# Mutating a minibinder against a plant heavy metal-associated protein

The target is heavy metal-associated isoprenylated plant protein 47-like, from flowering plants (Mesangiospermae); the sequence used may be just one domain of it. Its site comprises a partly basic helix, a neighboring strand and nearby loops.

Target sequence: MHVRNISISGKFFLGSCRSPTIGISLGKDSKKMKRKIVMKVPMNCRKCQTKALKIATTVDGVNSVALGEEKDRVVVIGEGVDAFKLAKSLRKKFKAADIITVAEVK

Starting 67-residue minibinder: SNYYYFEINAEDLRRFRKTLKKMSKKERYEYTAEMKREVREELPIEQAEILADLLDETLEEVFEEDN

Predicted complex (target, then binder):
């Protein structure tokens, strides 16, 4: 078994070669509404941050997940993402997961 | 304009997971190690370690699902 093609697929993770705009480019293709959801989640270590990112990326409709400036912010961008389902998923592992803002992304 | 801002594309993580599922146990370890090496070469250390941890968690999940 050769893994050559698998290495090519892996390059999508590096972010430095991928513009954030590929998945959210300008909104010129306004086929579906995208939302930016900012969550407050108690994260006091890298493992907690990793857990929150992992959970958020598995929620239906999520395109990208980011850590905000403040250590307790998780930012989710996606199409048709239910903010309450996102909060519920995070609360499975965290004492709290509060919705701070929900905004439409162009 | 602010502190560190780490962002990951959820589809890229899903593709990594899918790719791992097609591999043998040995290949999964080797592929993940190579990905972590590339990540550490391409990103600042804080972002690289967060992504490396995500790759490791995904690998662990794939092994658990195969059983």
């Amino acid at each position: 078994m050769h893994v050559r093609n698998i290495s090519i697929s892996g390059k999508f993770f590096l972010g430095s070669c991928r513009s954030p705009t590929i998945g959210i480019s300008l909104g010129k293709d306004s086929k579906k509404m995208k939302r930016k959801i900012v969550m407050k989640v108690p994260m006091n270590c890298r493992k907690c941050q990793t857990k929150a990112l992992k959970i958020a990326t598995t929620v239906d409709g999520v395109n990208s997940v980011a850590l905000g400036e403040e250590k307790d912010r998780v930012v989710v961008i996606g199409e048709g993402v239910d903010a309450f389902k996102l909060a519920k998923s995070l609360r499975k592992k965290f004492k709290a997961a509060d919705i701070i803002t929900v905004a439409e992304v162009k | 304009s602010n502190y560190y801002y780490f962002e990951i594309n959820a589809e890229d993580l899903r593709r990594f997971r899918k790719t791992l599922k097609k591999m043998s146990k040995k290949e999964r370890y080797e592929y993940t190690a190579e990905m972590k090496r590339e990540v550490r070469e391409e990103l600042p250390i804080e972002q690289a370690e967060i992504l490396a941890d995500l790759l490791d968690e995904t690998l662990e999940e794939v092994f658990e699902e195969d059983n």

The binder's strand initially paired with the target's strand at V65 and L67, while its third helix lay against the target's helix from R46 to K54. No measurements enter this account: every structure and outcome was computed. Each step mutated the best design so far, called the parent.

## Step 1: positions 5, 7 and 8

The binder's strand was mutated Y to P at position 5, E to V at position 7 and I to V at position 8. Y5 had rested on target A66, L67 and G68, E7 had hydrogen-bonded to target S64, and I8 had touched target F13 and V65. With these in place, the binder was predicted to bind worse.

The pose shifted. P5 kept only target G68, V7 lost the hydrogen bond, and V8 met target L53. Proline suits strands poorly and may have contributed.

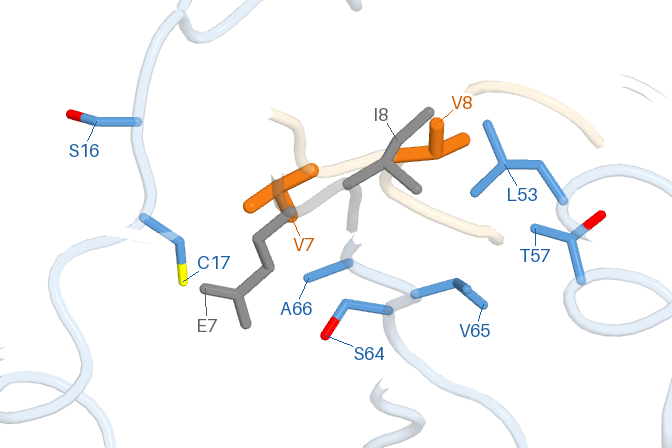
E to V at 7 and I to V at 8 near target L53, S64, V65 and A66, with old side chains gray, new ones orange and target residues blue. In every panel, a dashed line is a polar contact in that particular model; the text goes by what most predictions agree on, which may be fewer bonds.

## Step 2: positions 11 and 54

The mutations were E to S at position 11 and L to M at position 54. E11 had only grazed target N63, whereas L54, in the third helix, had nestled against target T50, L53 and K54. The predicted effect was strongly unfavorable.

M54 kept those partners, but the binder moved, parting its F6 from target L53 and its L13 from target T57. Flexible methionine may have braced the helix less well than leucine.

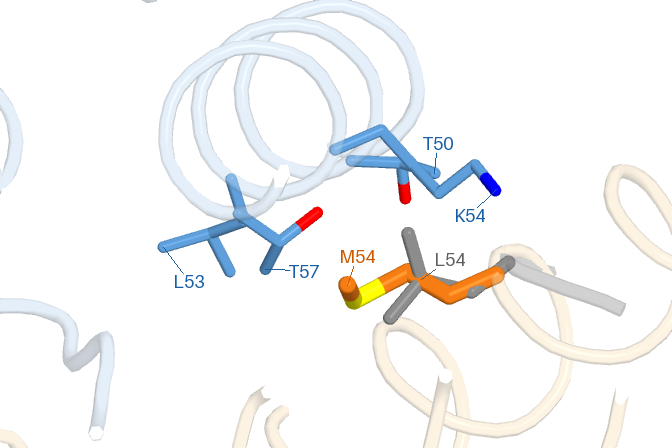
L to M at 54 beside target T50, L53, K54 and T57.

## Step 3: positions 14, 16 and 54

This step combined R to K at position 14, F to R at position 16 and L to T at position 54. R14 had hydrogen-bonded to the backbone of target V62, F16 had touched target F13, and L54 had lain against the target's helix. The substitutions greatly reduced predicted affinity.

In a shifted pose, K14 lost the hydrogen bond, R16 had no lasting partner, and the shorter T54 retained only target L53. Any of these losses could have mattered.

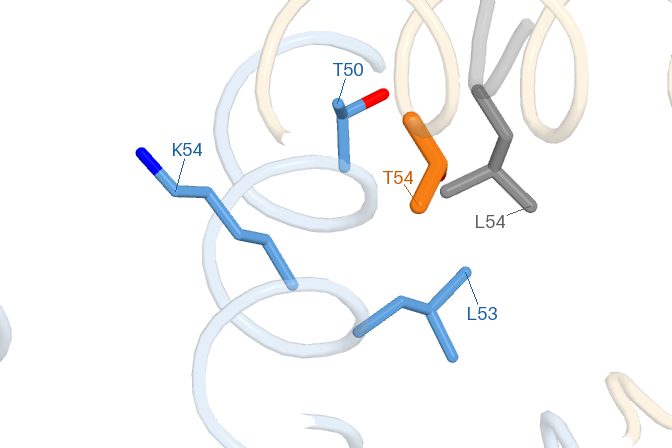
L to T at 54 beside target T50, L53 and K54.

## Step 4: positions 8, 42 and 51

The mutations were I to V at position 8, E to Q at position 42 and L to M at position 51. I8 had touched target F13 and V65; the others, in the second and third helices, had no steady partners. Together they yielded a tighter predicted binder, which became the parent.

V8 kept the backbone hydrogen bond to target V65 but lost its side-chain packing, and Q42 and M51 stayed clear of the target. The contacts do not explain the gain.

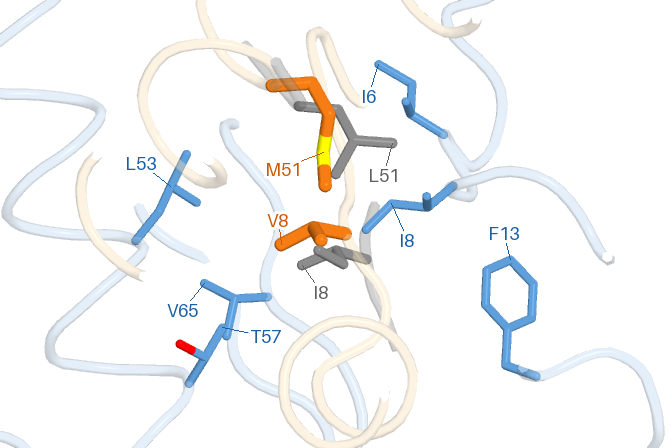
I to V at 8 and L to M at 51, with target F13, L53, T57 and V65.

## Step 5: positions 4 and 7

Y to P at position 4 accompanied E to V at position 7. Y4, in the loop before the strand, had covered target A66 and V75, and E7 had hydrogen-bonded to target S64. The modelled complex was less tight than the parent's.

The pose changed, P4 reached only target A66, and V7 merely brushed the target's strand. Losing the broad aromatic ring plausibly cost useful hydrophobic contact.

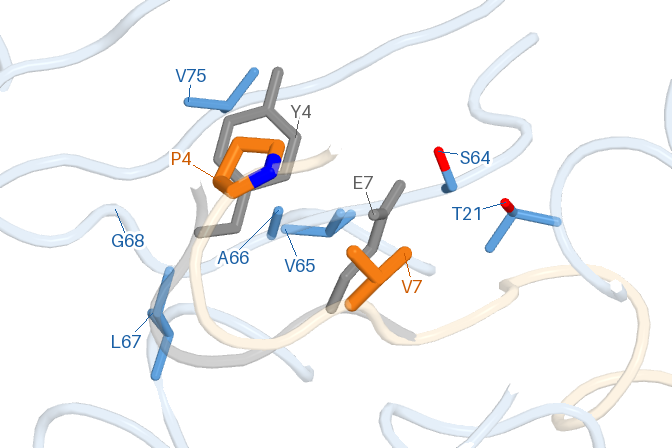
Y to P at 4 and E to V at 7 near target S64, A66 and V75, with the old binder overlaid on the new pose.

## Step 6: positions 7, 9 and 19

The mutations were E to V at position 7, N to S at position 9 and T to M at position 19. E7 had bonded to target S64, N9 had grazed target N63 and S64, and T19 had no steady partner. This binder was expected to bind about as well as the parent, which was kept.

In a shifted pose, V7 rested on target A66, S9 met target L14, and binder Y4 hydrogen-bonded to target K36. The bond to target S64 therefore seemed replaceable.

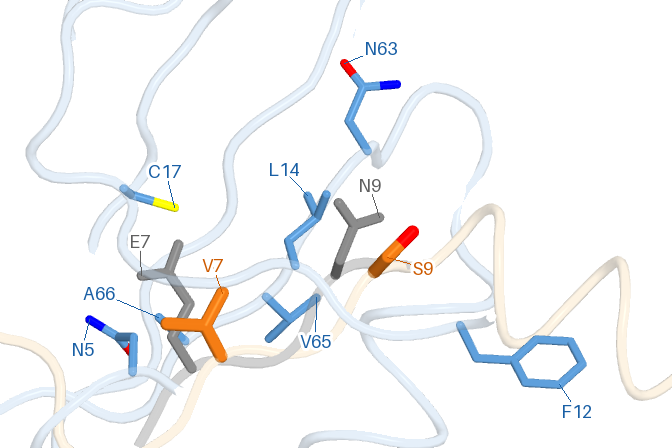
E to V at 7 and N to S at 9 near target L14, N63 and A66.

## Step 7: positions 5 and 25

This step made Y to P at position 5 and K to P at position 25. In this parent, Y5 had packed against target L67 and shared a backbone hydrogen bond with it; K25, in the second helix, had no lasting contact. The prediction was unfavorable.

The binder moved, and neither proline held the target. Proline lacks an amide hydrogen and restricts the backbone, so it probably disrupted strand pairing and may also have disturbed the helix.

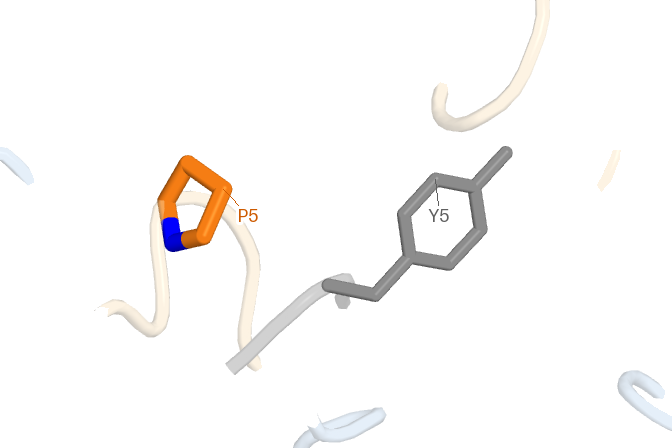
Y to P at 5, with the old binder overlaid on the new pose and no target residue near enough to draw.

## Step 8: positions 34 and 47

The mutations were E to R at position 34 and Q to M at position 47, helix positions without steady target contacts. The substitutions lowered predicted affinity.

Neither new side chain engaged the target. Binder Y3 gained a backbone hydrogen bond to target E69 and binder V8 reached target L53, so the contacts leave the decline unexplained.

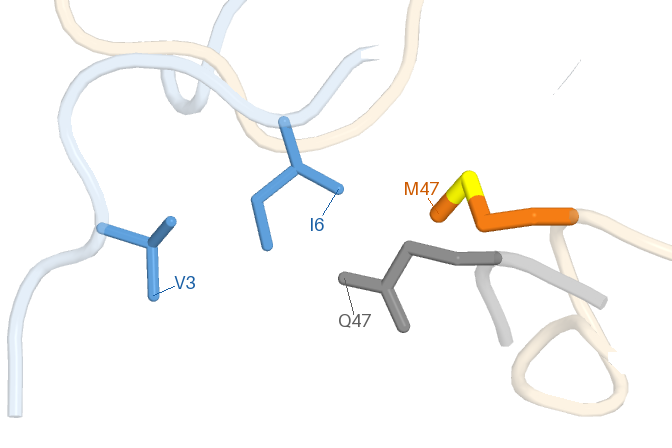
Q to M at 47 with target V3 and I6.

## Step 9: positions 31, 34 and 50

This step joined Y to F at position 31, E to D at position 34 and I to L at position 50. Only I50 had a steady partner, target R46. The result was a predicted binder roughly equivalent to the parent, which stayed.

F31 met target F12, L50 touched target R46 and Q49, and D34 remained unengaged. These conservative mutations preserved each side chain's character, perhaps explaining the tolerance.

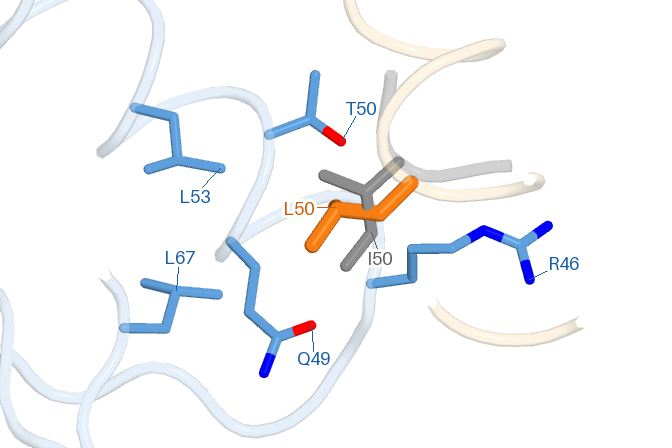
I to L at 50 beside target R46, Q49 and T50.

## Step 10: positions 1 and 53

The mutations were S to Y at position 1 and D to N at position 53. S1 had brushed target K36, while D53, in the third helix, had formed a salt bridge with target R46 and touched target T50. The complex was computed to bind less tightly.

Y1 found no partner. Neutral N53 kept target T50 but lost the salt bridge. Binder E49 paired with target R46 instead, apparently without making up the loss.

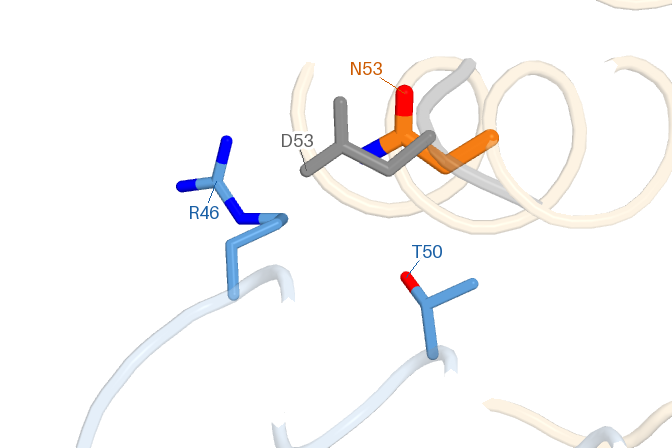
D to N at 53 beside target R46 and T50.

## Step 11: positions 54 and 57

The third helix received L to Q at position 54 and E to A at position 57. L54 had packed against target T50, L53 and K54; E57 had touched target T50 and formed a salt bridge with target K51. With both in place, predicted binding was far worse.

The pose shifted. Q54 hydrogen-bonded to the backbone of target T50 and kept target L53, while A57 scarcely reached the target. One polar bond probably could not replace hydrophobic packing and a charge pair.

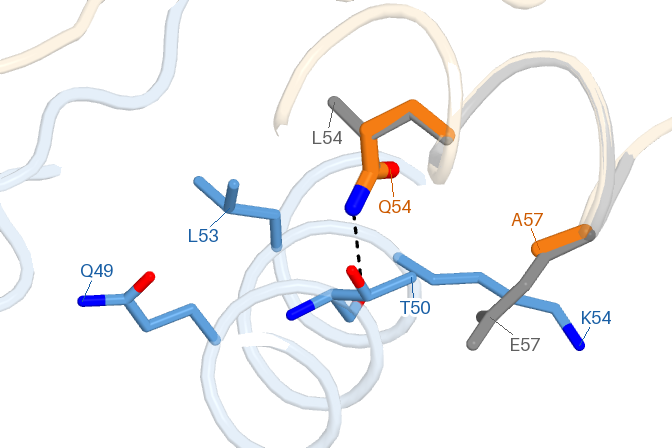
L to Q at 54 and E to A at 57 near target T50, L53 and K54, with the old binder overlaid on the new pose.

## Step 12: positions 13 and 43

The mutations were L to E at position 13 and L to A at position 43. L13, in the first helix, had leaned on target T57; L43, in a loop, had no steady partner. The computed effect was unfavorable.

E13 formed a salt bridge with target K54 and A43 met target I6, but binder positions 10 and 13 both lost target T57. That packing may have been worth more than the new charge pair.

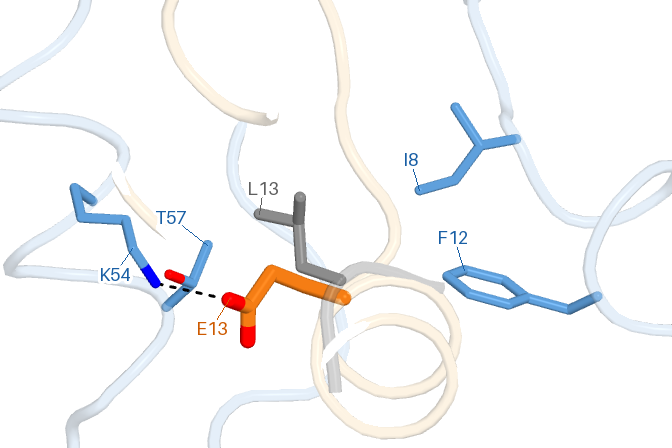
L to E at 13 near target K54 and T57.

## Step 13: positions 5, 49 and 55

This step made Y to I at position 5, E to D at position 49 and L to D at position 55. Y5 had paired with target L67, E49 had touched target R46, and L55 had no steady partner in this parent. The substitutions reduced modelled affinity.

Although the pose moved, I5 preserved the pairing and D49 gained a salt bridge to target R46. These contacts do not explain the result. D55, still unengaged, may have destabilized the binder, since aspartate suits helices poorly.

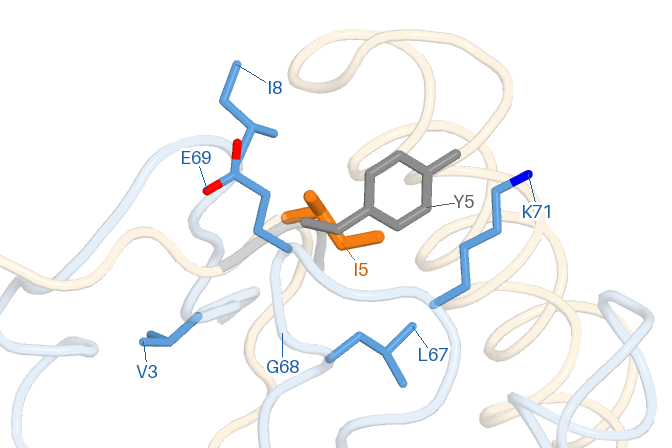
Y to I at 5 beside target L67, G68 and E69.

## Step 14: positions 13 and 54

The mutations were L to M at position 13 and L to F at position 54. L13 had touched target T57, and L54 had touched target T50, L53 and K54. They yielded a looser predicted binder.

M13 traded target T57 for target I8, while F54 gained target T57 and lost target T50. Both remained hydrophobic, suggesting that shape mattered too.

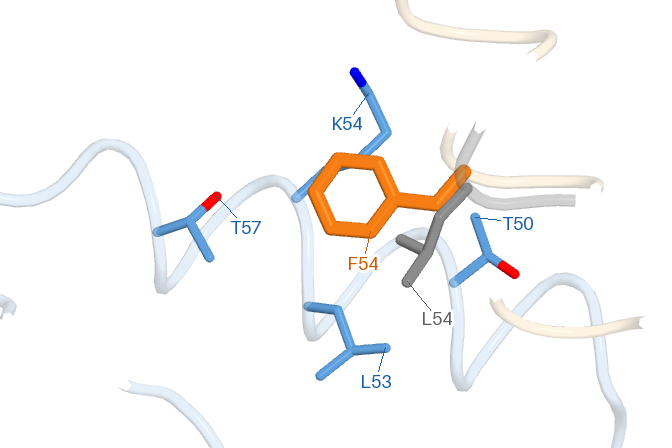
L to F at 54 beside target T50, L53, K54 and T57.

## Step 15: positions 6 and 7

The strand received F to L at position 6 and E to V at position 7. F6 had packed against target L53 and L67, pairing with the latter's backbone, and E7 had hydrogen-bonded to target S64. The complex was predicted to bind more tightly, and this variant became the parent.

The pose shifted. L6 kept its hold on target L67, V7 touched the target only lightly, and target L53 now met binder V8 instead of positions 6 and 54. A smaller side chain and a strand-favoring valine may have seated the strand better, though neither was tested alone.

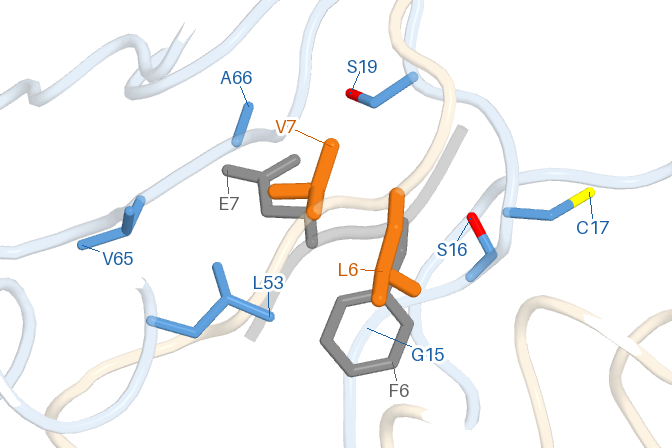
F to L at 6 and E to V at 7 near target S16, L53, V65 and A66.

## Step 16: positions 5, 30 and 53

The mutations were Y to P at position 5, E to R at position 30 and D to S at position 53. Y5 had paired with target L67, E30 had no steady partner, and D53 had formed a salt bridge with target R46. This binder was expected to bind worse.

The pose changed, P5 moved to target G68 and E69, and binder L6 lost its packing on target L67. S53 kept only target T50, and R30 made no lasting contact. Weakening both strand pairing and charge pairing was the likely cost.

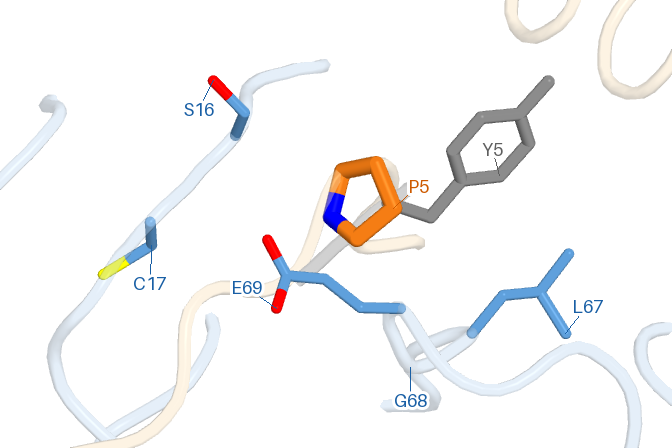
Y to P at 5 beside target L67, G68 and E69.

## Step 17: positions 4 and 47

Y to P at position 4 accompanied Q to N at position 47. Y4 had covered target A66 and V75, while Q47 had no steady partner. The prediction was strongly unfavorable.

In the shifted pose, neither new residue held the target, and binder Y5 lost its backbone hydrogen bond to target L67. Proline probably removed a hydrophobic contact and unsettled the adjoining strand.

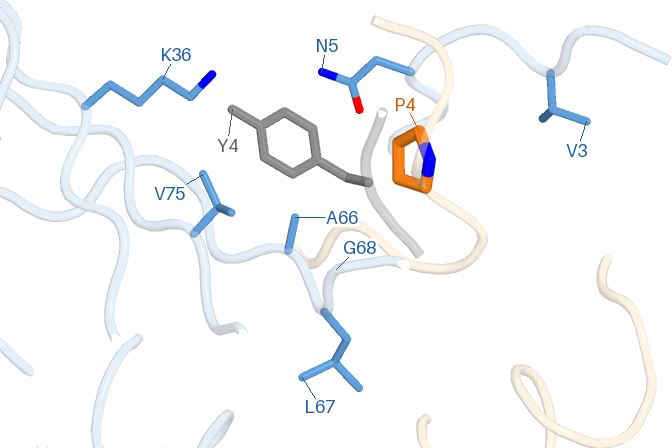
Y to P at 4 near target A66, L67 and V75.

## The final design and the target's preferences

The best design came from step 15. It carried F to L at position 6, E to V at position 7, I to V at position 8, E to Q at position 42 and L to M at position 51. It was predicted to bind far better than the start, with a confidently modelled interface.

Final sequence: SNYYYLVVNAEDLRRFRKTLKKMSKKERYEYTAEMKREVREQLPIEQAEIMADLLDETLEEVFEEDN

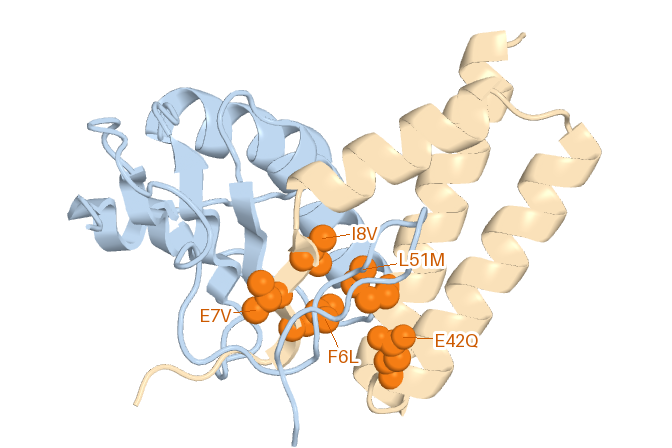
The whole final complex, with the target pale blue, the binder pale orange and side chains differing from the start as orange spheres.

Because mutations always came in groups, preferences at single positions are inferences. The predictions favor a binder strand that pairs with the target's backbone, through binder positions 5 and 6 at target L67 and position 8 at target V65, with binder A10 extending the bonding to target N63. They favor modest aliphatic side chains at 6 to 8 and tyrosine at 4, over target A66 and V75. Every variant with proline at 4 or 5 fared worse.

On the binder's helices, the predictions favor leucine at 13, against target T57, and at 54, against target T50 and K54. Every variant replacing either lost ground, even when the replacement was hydrophobic. They also favor acidic side chains facing the target's basic helix: binder D53 with target R46, E57 with target K51 and, though never mutated, E61 with target K54. Avoid neutralizing these charges, or giving up hydrophobic packing just to add a polar bond.